Designing a minibinder for a putative sigma factor from Austwickia chelonae

How can a small protein cover a mostly helical surface where leucines and aromatic rings lie among arginines and glutamates? It must bury the nonpolar groups without leaving charges stranded from water. The target is a putative RNA polymerase ECF-type sigma factor from Austwickia chelonae, possibly one domain of it.

Target sequence: MTGGHSRGGSDYHRRGPFDRTGMERHGETSESGRPSEWSALTELAMDARAGEEEARERLAACVHDRAYRYSRAKLPQFPQVALAAERVAQAVCVAALVELLSYDEFAQPFDEVVHTICARAVGEACQAVMDESERGEELPELLGGSSDETWEAWHLLDQLPEQQRELLILRIAVGLSAEETGDSLGMPVGSVRAAQHRALVRLQRLMYEARGEE

Starting binder: MSDEEFENIAKRLRSLYKEFLKFLRDMPIFDDDDDDDDDDEEVDELFDRFLEFMRELLALEDKLFKLKKK

The binder has two helices joined by a loop and is 70 residues long. Higher residue numbers belong to the target, and lower ones to the binder unless stated otherwise. Each variant is made from, and compared with, the baseline, the best design so far. All structures and effects here are computed predictions about the interface, and none has been measured.

Variant 1. What does F20L/L21V/R25E/F47L, in both helices, do to the starting design? Result: The predicted effect is negative. Phe47 lies against Leu168, Arg171, Gln196 and Leu200, whereas leucine reaches only Gln196. Leu20 hardly meets Ala153, and Glu25 keeps Tyr208 but loses Gln204 and Met207, although Val21 stays on Met207. Thinner packing may explain the decline, but no single mutation can be blamed.

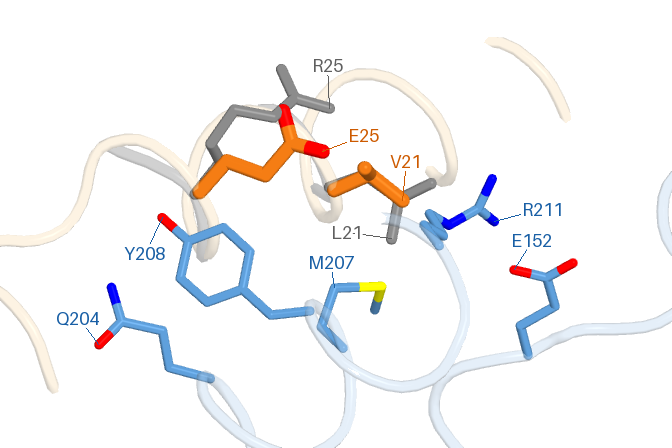
R25E and L21V near the target's Met207, Tyr208 and Arg211, with old side chains gray, new ones orange and target residues blue. These views use one predicted model apiece and draw its polar contacts as dashes; the discussion ignores those that don't recur across predictions.

Variant 2. How does L13R/L24K/D31E/E61K, with a charged residue at each position, fare? Result: This set has a negative predicted effect. Arg13 trades packing on Leu143 and Thr150 for a salt bridge to Asp148. Lys24 loses the backbone hydrogen bond to Gln204 and puts a positive charge near Arg211, a likely repulsion. Glu31 gives up the salt bridge to Arg205, and Lys61 the hydrogen bond to Trp154.

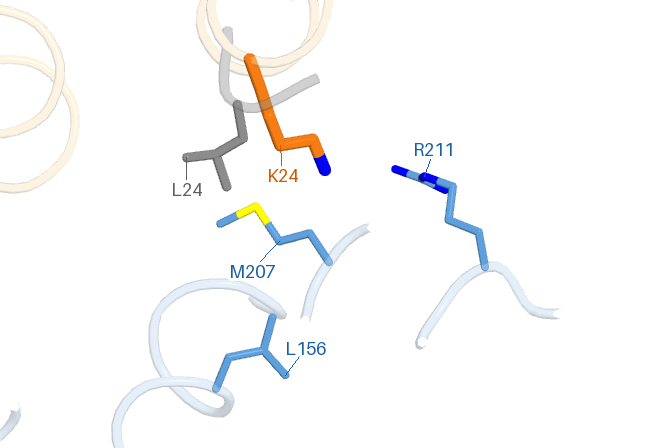
L24K beside the target's Leu156, Met207 and Arg211.

Variant 3. What follows from L21V/R25E/D31S/K68E? Result: The prediction is essentially unchanged, so the baseline stays. Replacing Arg25 with glutamate turns a like-charge encounter with Arg211 into a salt bridge, while Ser31 loses the bridge to Arg205, and the two may cancel. Val21 still touches Met207, and position 68 has no lasting contact either way.

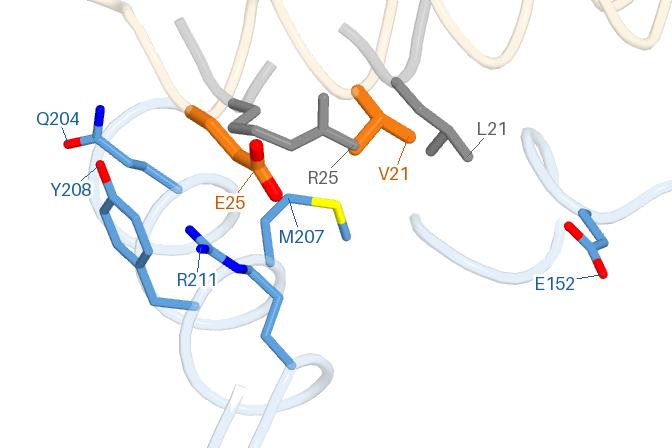
R25E and L21V with the target's Gln204, Met207, Tyr208 and Arg211.

Variant 4. What is the effect of Y17G/D31E/F47I/E61K? Result: It is predicted to be negative. Tyr17 in the first helix packs along the stretch from Glu149 to Ala153 and hydrogen-bonds there, which glycine cannot reproduce. Ile47 retains only Gln196, Glu31 loses Arg205, and Lys61 moves from Trp151 and Trp154 to Leu139. The losses are too widespread to assign to one mutation.

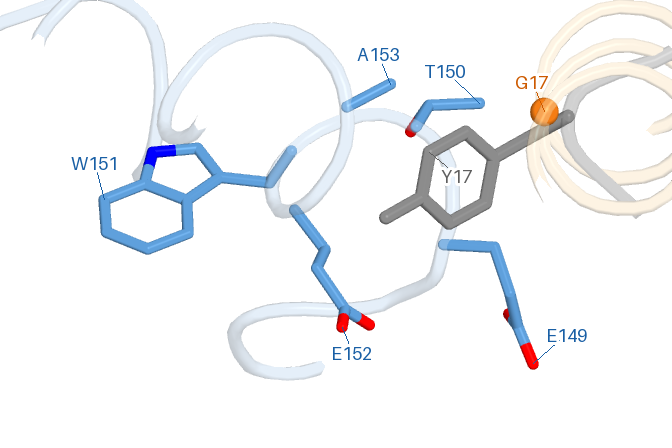
Y17G against the target's Glu149 through Ala153.

Variant 5. How does V43L/E61K/F65E, all in the second helix, compare? Result: The predicted effect is positive, and this becomes the baseline. Glu65 exchanges phenylalanine's packing on Val81 and Leu142 for a salt bridge to Arg72. The binder shifts, and Leu43 keeps contact with His197, now joined by packing from Asp40 and a hydrogen bond from Asp44. These gains plausibly outweigh the lost bonds, including that from position 61 to Trp154. E61K also appears in two poorer variants, so it is no guarantee of improvement.

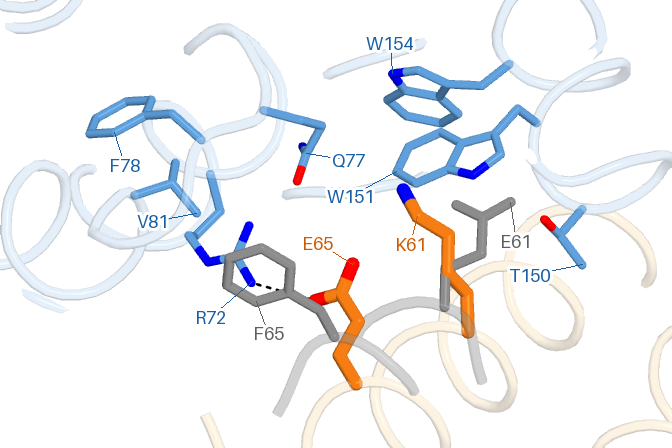
F65E and E61K with the target's Arg72, Val81, Trp151 and Trp154.

Variant 6. What happens with L43F/L51E/R55L/E65K in the same helix? Result: A strongly negative effect is predicted. Lys65 cannot pair with the positive Arg72. Leu55 loses arginine's hydrogen bond to the Arg171 backbone, and Glu51 places a charge against the nonpolar Ile172. Phe43 touches more of the target, but the binder shifts and Asp40 and Asp44 leave His197. The added bulk apparently fails to repay the lost polar contacts.

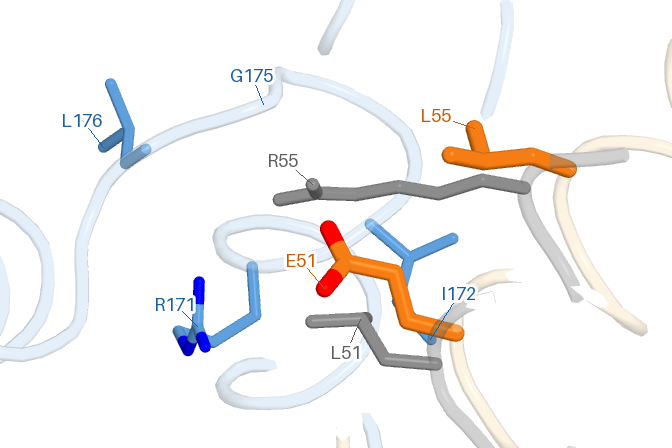
R55L and L51E near the target's Arg171, Ile172, Gly175 and Leu176.

Variant 7. Does D40S/L51F/K61N help or hurt? Result: The predicted effect is sharply negative. Phe51 meets Arg171 and Ile172 just as leucine does, Asn61 moves from Trp151 to Thr150, and Ser40 leaves His197. The binder settles differently, breaking both the Asp44 hydrogen bond to His197 and the Glu65 salt bridge to Arg72. Losing attachments at both ends of the helix may account for the drop.

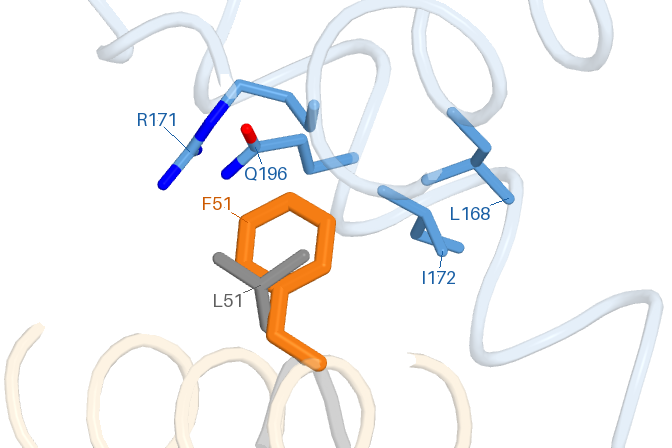
L51F beside the target's Leu168, Arg171, Ile172 and Gln196.

Variant 8. What comes of M27D/F47W/E65Q, in the loop and second helix? Result: The prediction turns strongly negative. Met27 packs on Leu200 and Gln204 and bonds to the latter through its backbone, while aspartate, short and charged, only grazes Gln204. Gln65 replaces the Arg72 salt bridge with a hydrogen bond to Gln77. Trp47 adds Arg171, but the binder moves and Phe50 loses Leu168, possibly through crowding.

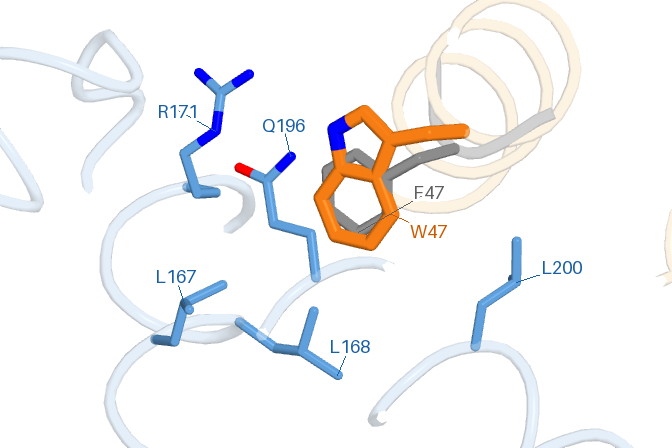
F47W among the target's Leu168, Arg171, Gln196 and Leu200.

Variant 9. How does P28N/L43G/M54Y fare? Result: Its predicted effect is large and negative. Gly43 has no side chain to lay on His197, and Asp40 and Asp44 lose that residue too. Glycine may also destabilize the helix. Tyr54 keeps methionine's contacts with Trp154, Leu157 and Ile172 but not Ala153, and the loop's Pro28 has little contact to lose. The retreat from His197 is the most visible damage.

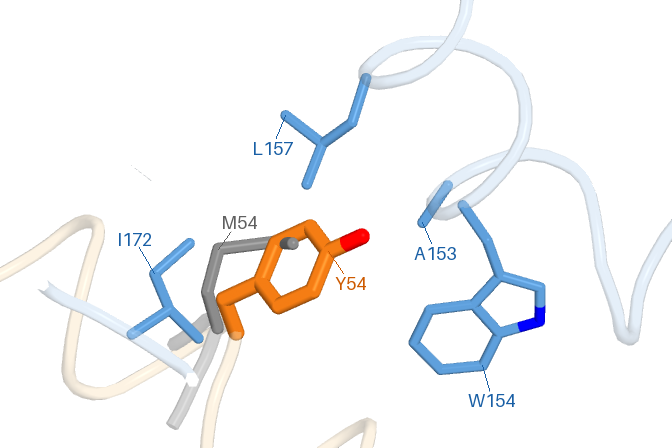
M54Y with the target's Ala153, Trp154, Leu157 and Ile172.

Variant 10. What does L13V/L43I/F50Q do? Result: The effect is predicted to be severely negative, and the binder can no longer be placed reliably. In the baseline, Leu13 rests on Thr150, Leu43 on His197, and Phe50 among Leu168, Ile172, Leu200 and Leu203. A polar amide suits that greasy patch poorly, making F50Q the leading suspect, though it is not tested alone.

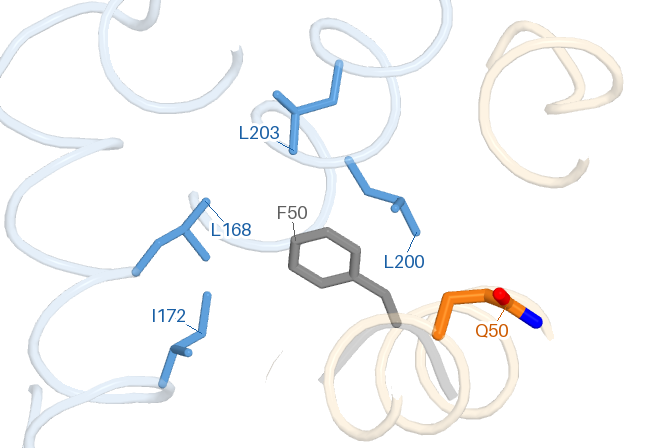
F50Q, overlaid on the baseline's pose, with the target's Leu168, Ile172, Leu200 and Leu203.

Variant 11. What is the outcome of D40S/F47Y/R55N? Result: Here the predicted effect is strongly negative. Asn55 scarcely reaches Ile172, whereas the longer arginine packs on it and Gly175 and bonds to the Arg171 backbone. Ser40 swaps His197 for a hydrogen bond to Arg193, and Met54 loses Leu157. Tyr47 preserves phenylalanine's contacts, though its hydroxyl may be costly to bury.

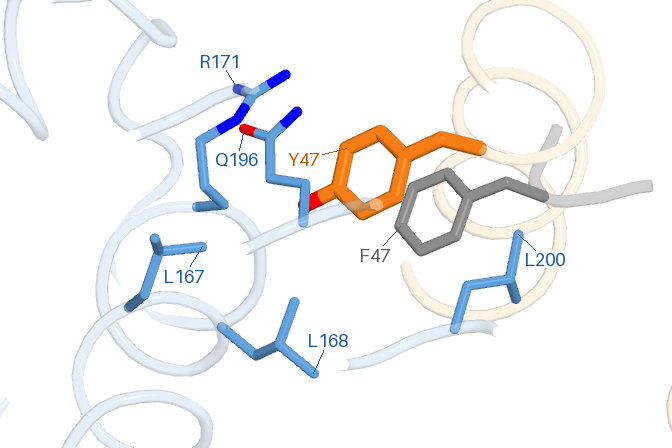
F47Y near the target's Leu168, Arg171, Gln196 and Leu200.

Variant 12. What about I29H/D32E/D37P/D40L, in the loop and the start of the second helix? Result: A positive effect is predicted, and all four mutations enter the baseline. Asp32 has no stable partner, but glutamate, one carbon longer, packs on Val201 and forms a salt bridge to Arg202. His29 lies against Gln204 and Tyr208, where isoleucine only brushes Gln204. Leu40 offers His197 a nonpolar neighbor, and Pro37 makes no steady contact. A better-attached loop is a plausible reason for the gain.

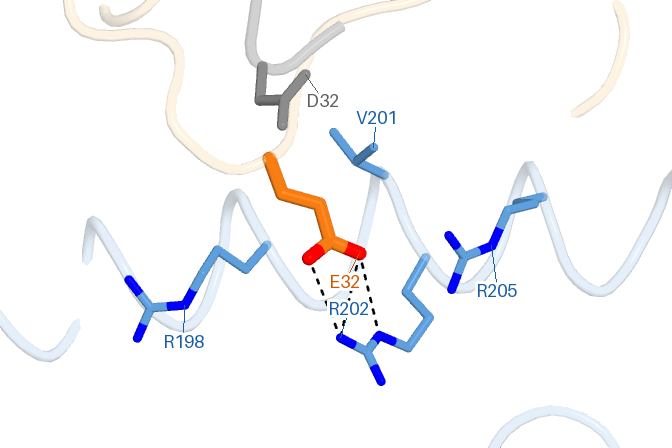
D32E, with the old binder overlaid on the new pose, near the target's Val201, Arg202 and Arg205.

Variant 13. How does the baseline respond to F20A/R25L/M54E/K61V? Result: The predicted effect is heavily negative, with no dependable placement of the binder. Phe20 and Lys61 make only glancing contact in the baseline, and Arg25 lies on Met207 and Tyr208. Met54 packs on Trp154, Leu157 and Ile172, so glutamate there would probably bury an unpaired charge. Ala20 may also leave a gap between the binder's helices.

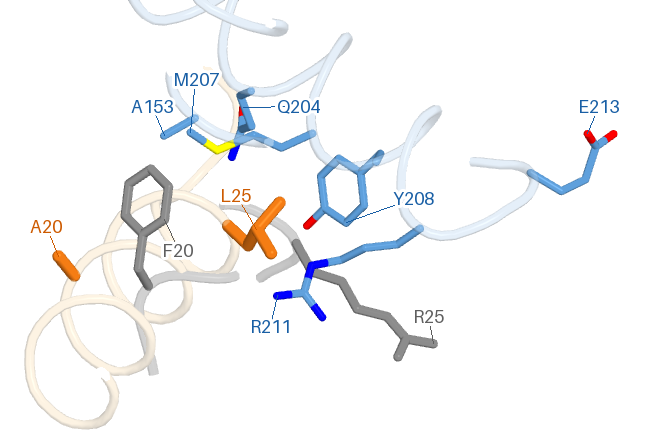
R25L and F20A with the target's Ala153, Met207, Tyr208 and Arg211.

Variant 14. What results from L24R/M27I/L43A/R55L? Result: A very negative effect is predicted, and the binding arrangement is uncertain. All four original residues touch the target: Leu24 at Gln204 and Met207, Met27 at Leu200 and Gln204, Leu43 at His197, and Arg55 around Ile172. Arg24 might be repelled by Arg211, Ala43 offers less surface, and Leu55 cannot make arginine's side-chain hydrogen bonds. Their shares cannot be separated.

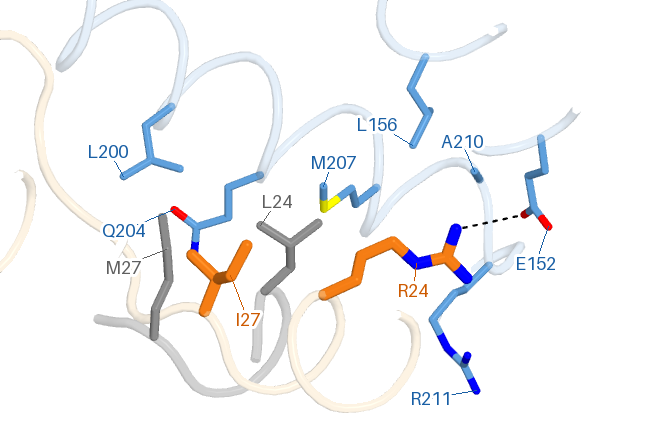
L24R and M27I near the target's Leu200, Gln204, Met207 and Arg211.

Variant 15. What does Y17G/L21V/R25I do in the first helix? Result: The predicted effect is about neutral, and the baseline is kept. Gly17 loses tyrosine's packing and its hydrogen bond to Glu152, but Val21 now meets Glu149, Met207 and Arg211, perhaps compensating. Ile25 keeps arginine's contacts with Met207 and Tyr208, including the backbone hydrogen bond. Tyr17 thus appears dispensable in this setting.

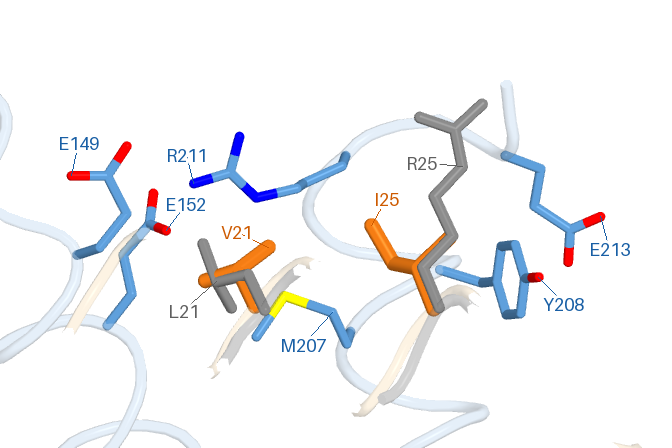
R25I and L21V with the target's Glu149, Met207, Tyr208 and Arg211.

Variant 16. How does L21V/R25I/F47I compare? Result: Little change is predicted, so the baseline stands. Val21 and Ile25 both pack on Met207 and Arg211. Ile47 keeps Gln196 and trades Leu168 for Leu200, while Arg55 loses Gly175 and its bond to the Leu176 backbone. Gains and losses seem to balance, suggesting that position 47 need not be aromatic.

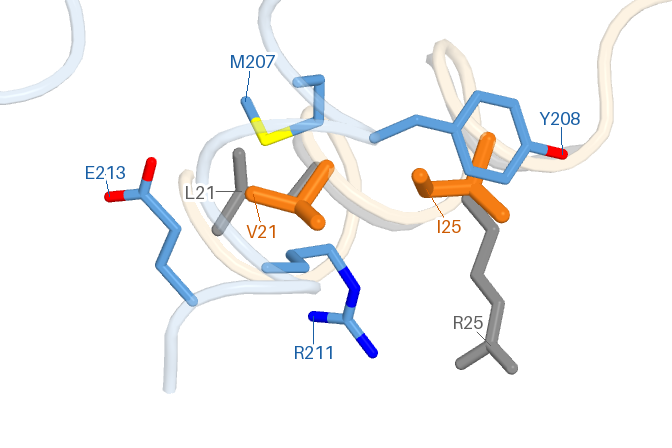
R25I and L21V beside the target's Met207, Tyr208, Arg211 and Glu213.

Variant 17. What is the effect of R14L/E32K/L40V/F50D? Result: The prediction is negative. Asp50 has no steady contact with the nonpolar patch that phenylalanine fills, and Lys32 loses Val201 and the Arg202 salt bridge. Leu14 moves from Glu149 to Thr150, and Val40 adds Arg193 and Ala194. The binder shifts, bringing Phe6 and Ile9 onto the target's Tyr68, but these new contacts apparently do not offset the losses.

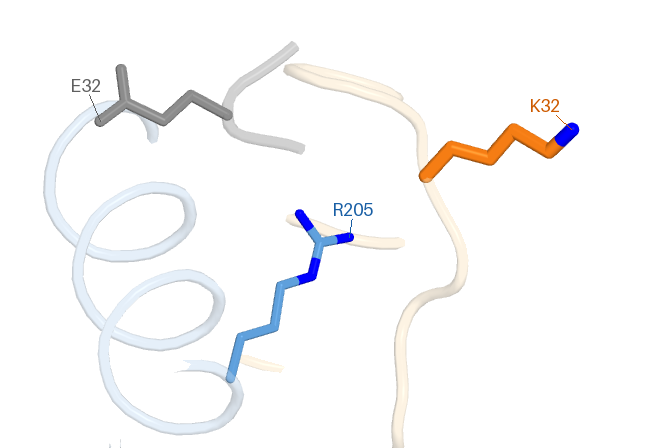
E32K, with the old binder overlaid on the new pose, near the target's Arg205.

The best design is variant 12, which carries V43L/E61K/F65E and I29H/D32E/D37P/D40L. It is predicted to improve on the start, and its interface is modelled with confidence.

Final binder: MSDEEFENIAKRLRSLYKEFLKFLRDMPHFDEDDDDPDDLEELDELFDRFLEFMRELLALKDKLEKLKKK

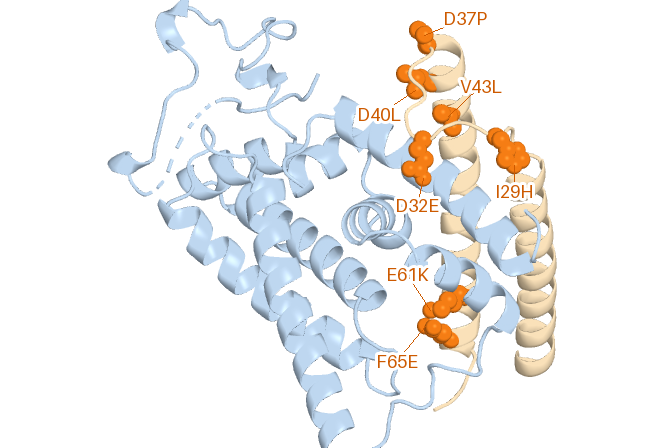
The final complex, with the target pale blue, the binder pale orange and side chains that differ from the start as orange spheres.

What does this target want from a binder? Because mutations come in groups, each preference is an inference. The predictions favor a nonpolar face on the second helix: Phe50 among Leu168, Ile172, Leu200 and Leu203, Met54 against Trp154 and Leu157, and leucines at 51 and 58 on Ile172. Phenylalanine, or isoleucine in one setting, serves at 47. At His197 they favor leucines at 40 and 43 with a hydrogen bond from Asp44.

Around this core, they favor glutamates at 32 and 65 to pair with Arg202 and Arg72, and Arg55 to bond with the target's backbone. Leu24, Met27 and His29 gather around Gln204, while positions 17, 21 and 25 tolerate some change.

The predictions argue against polar or charged replacements at 50 and 54, positive charges at 24, 32 and 65, shorter side chains at 55, and larger rings at 47. Every variant that replaces Leu43 also fares far worse, so it is best left in place.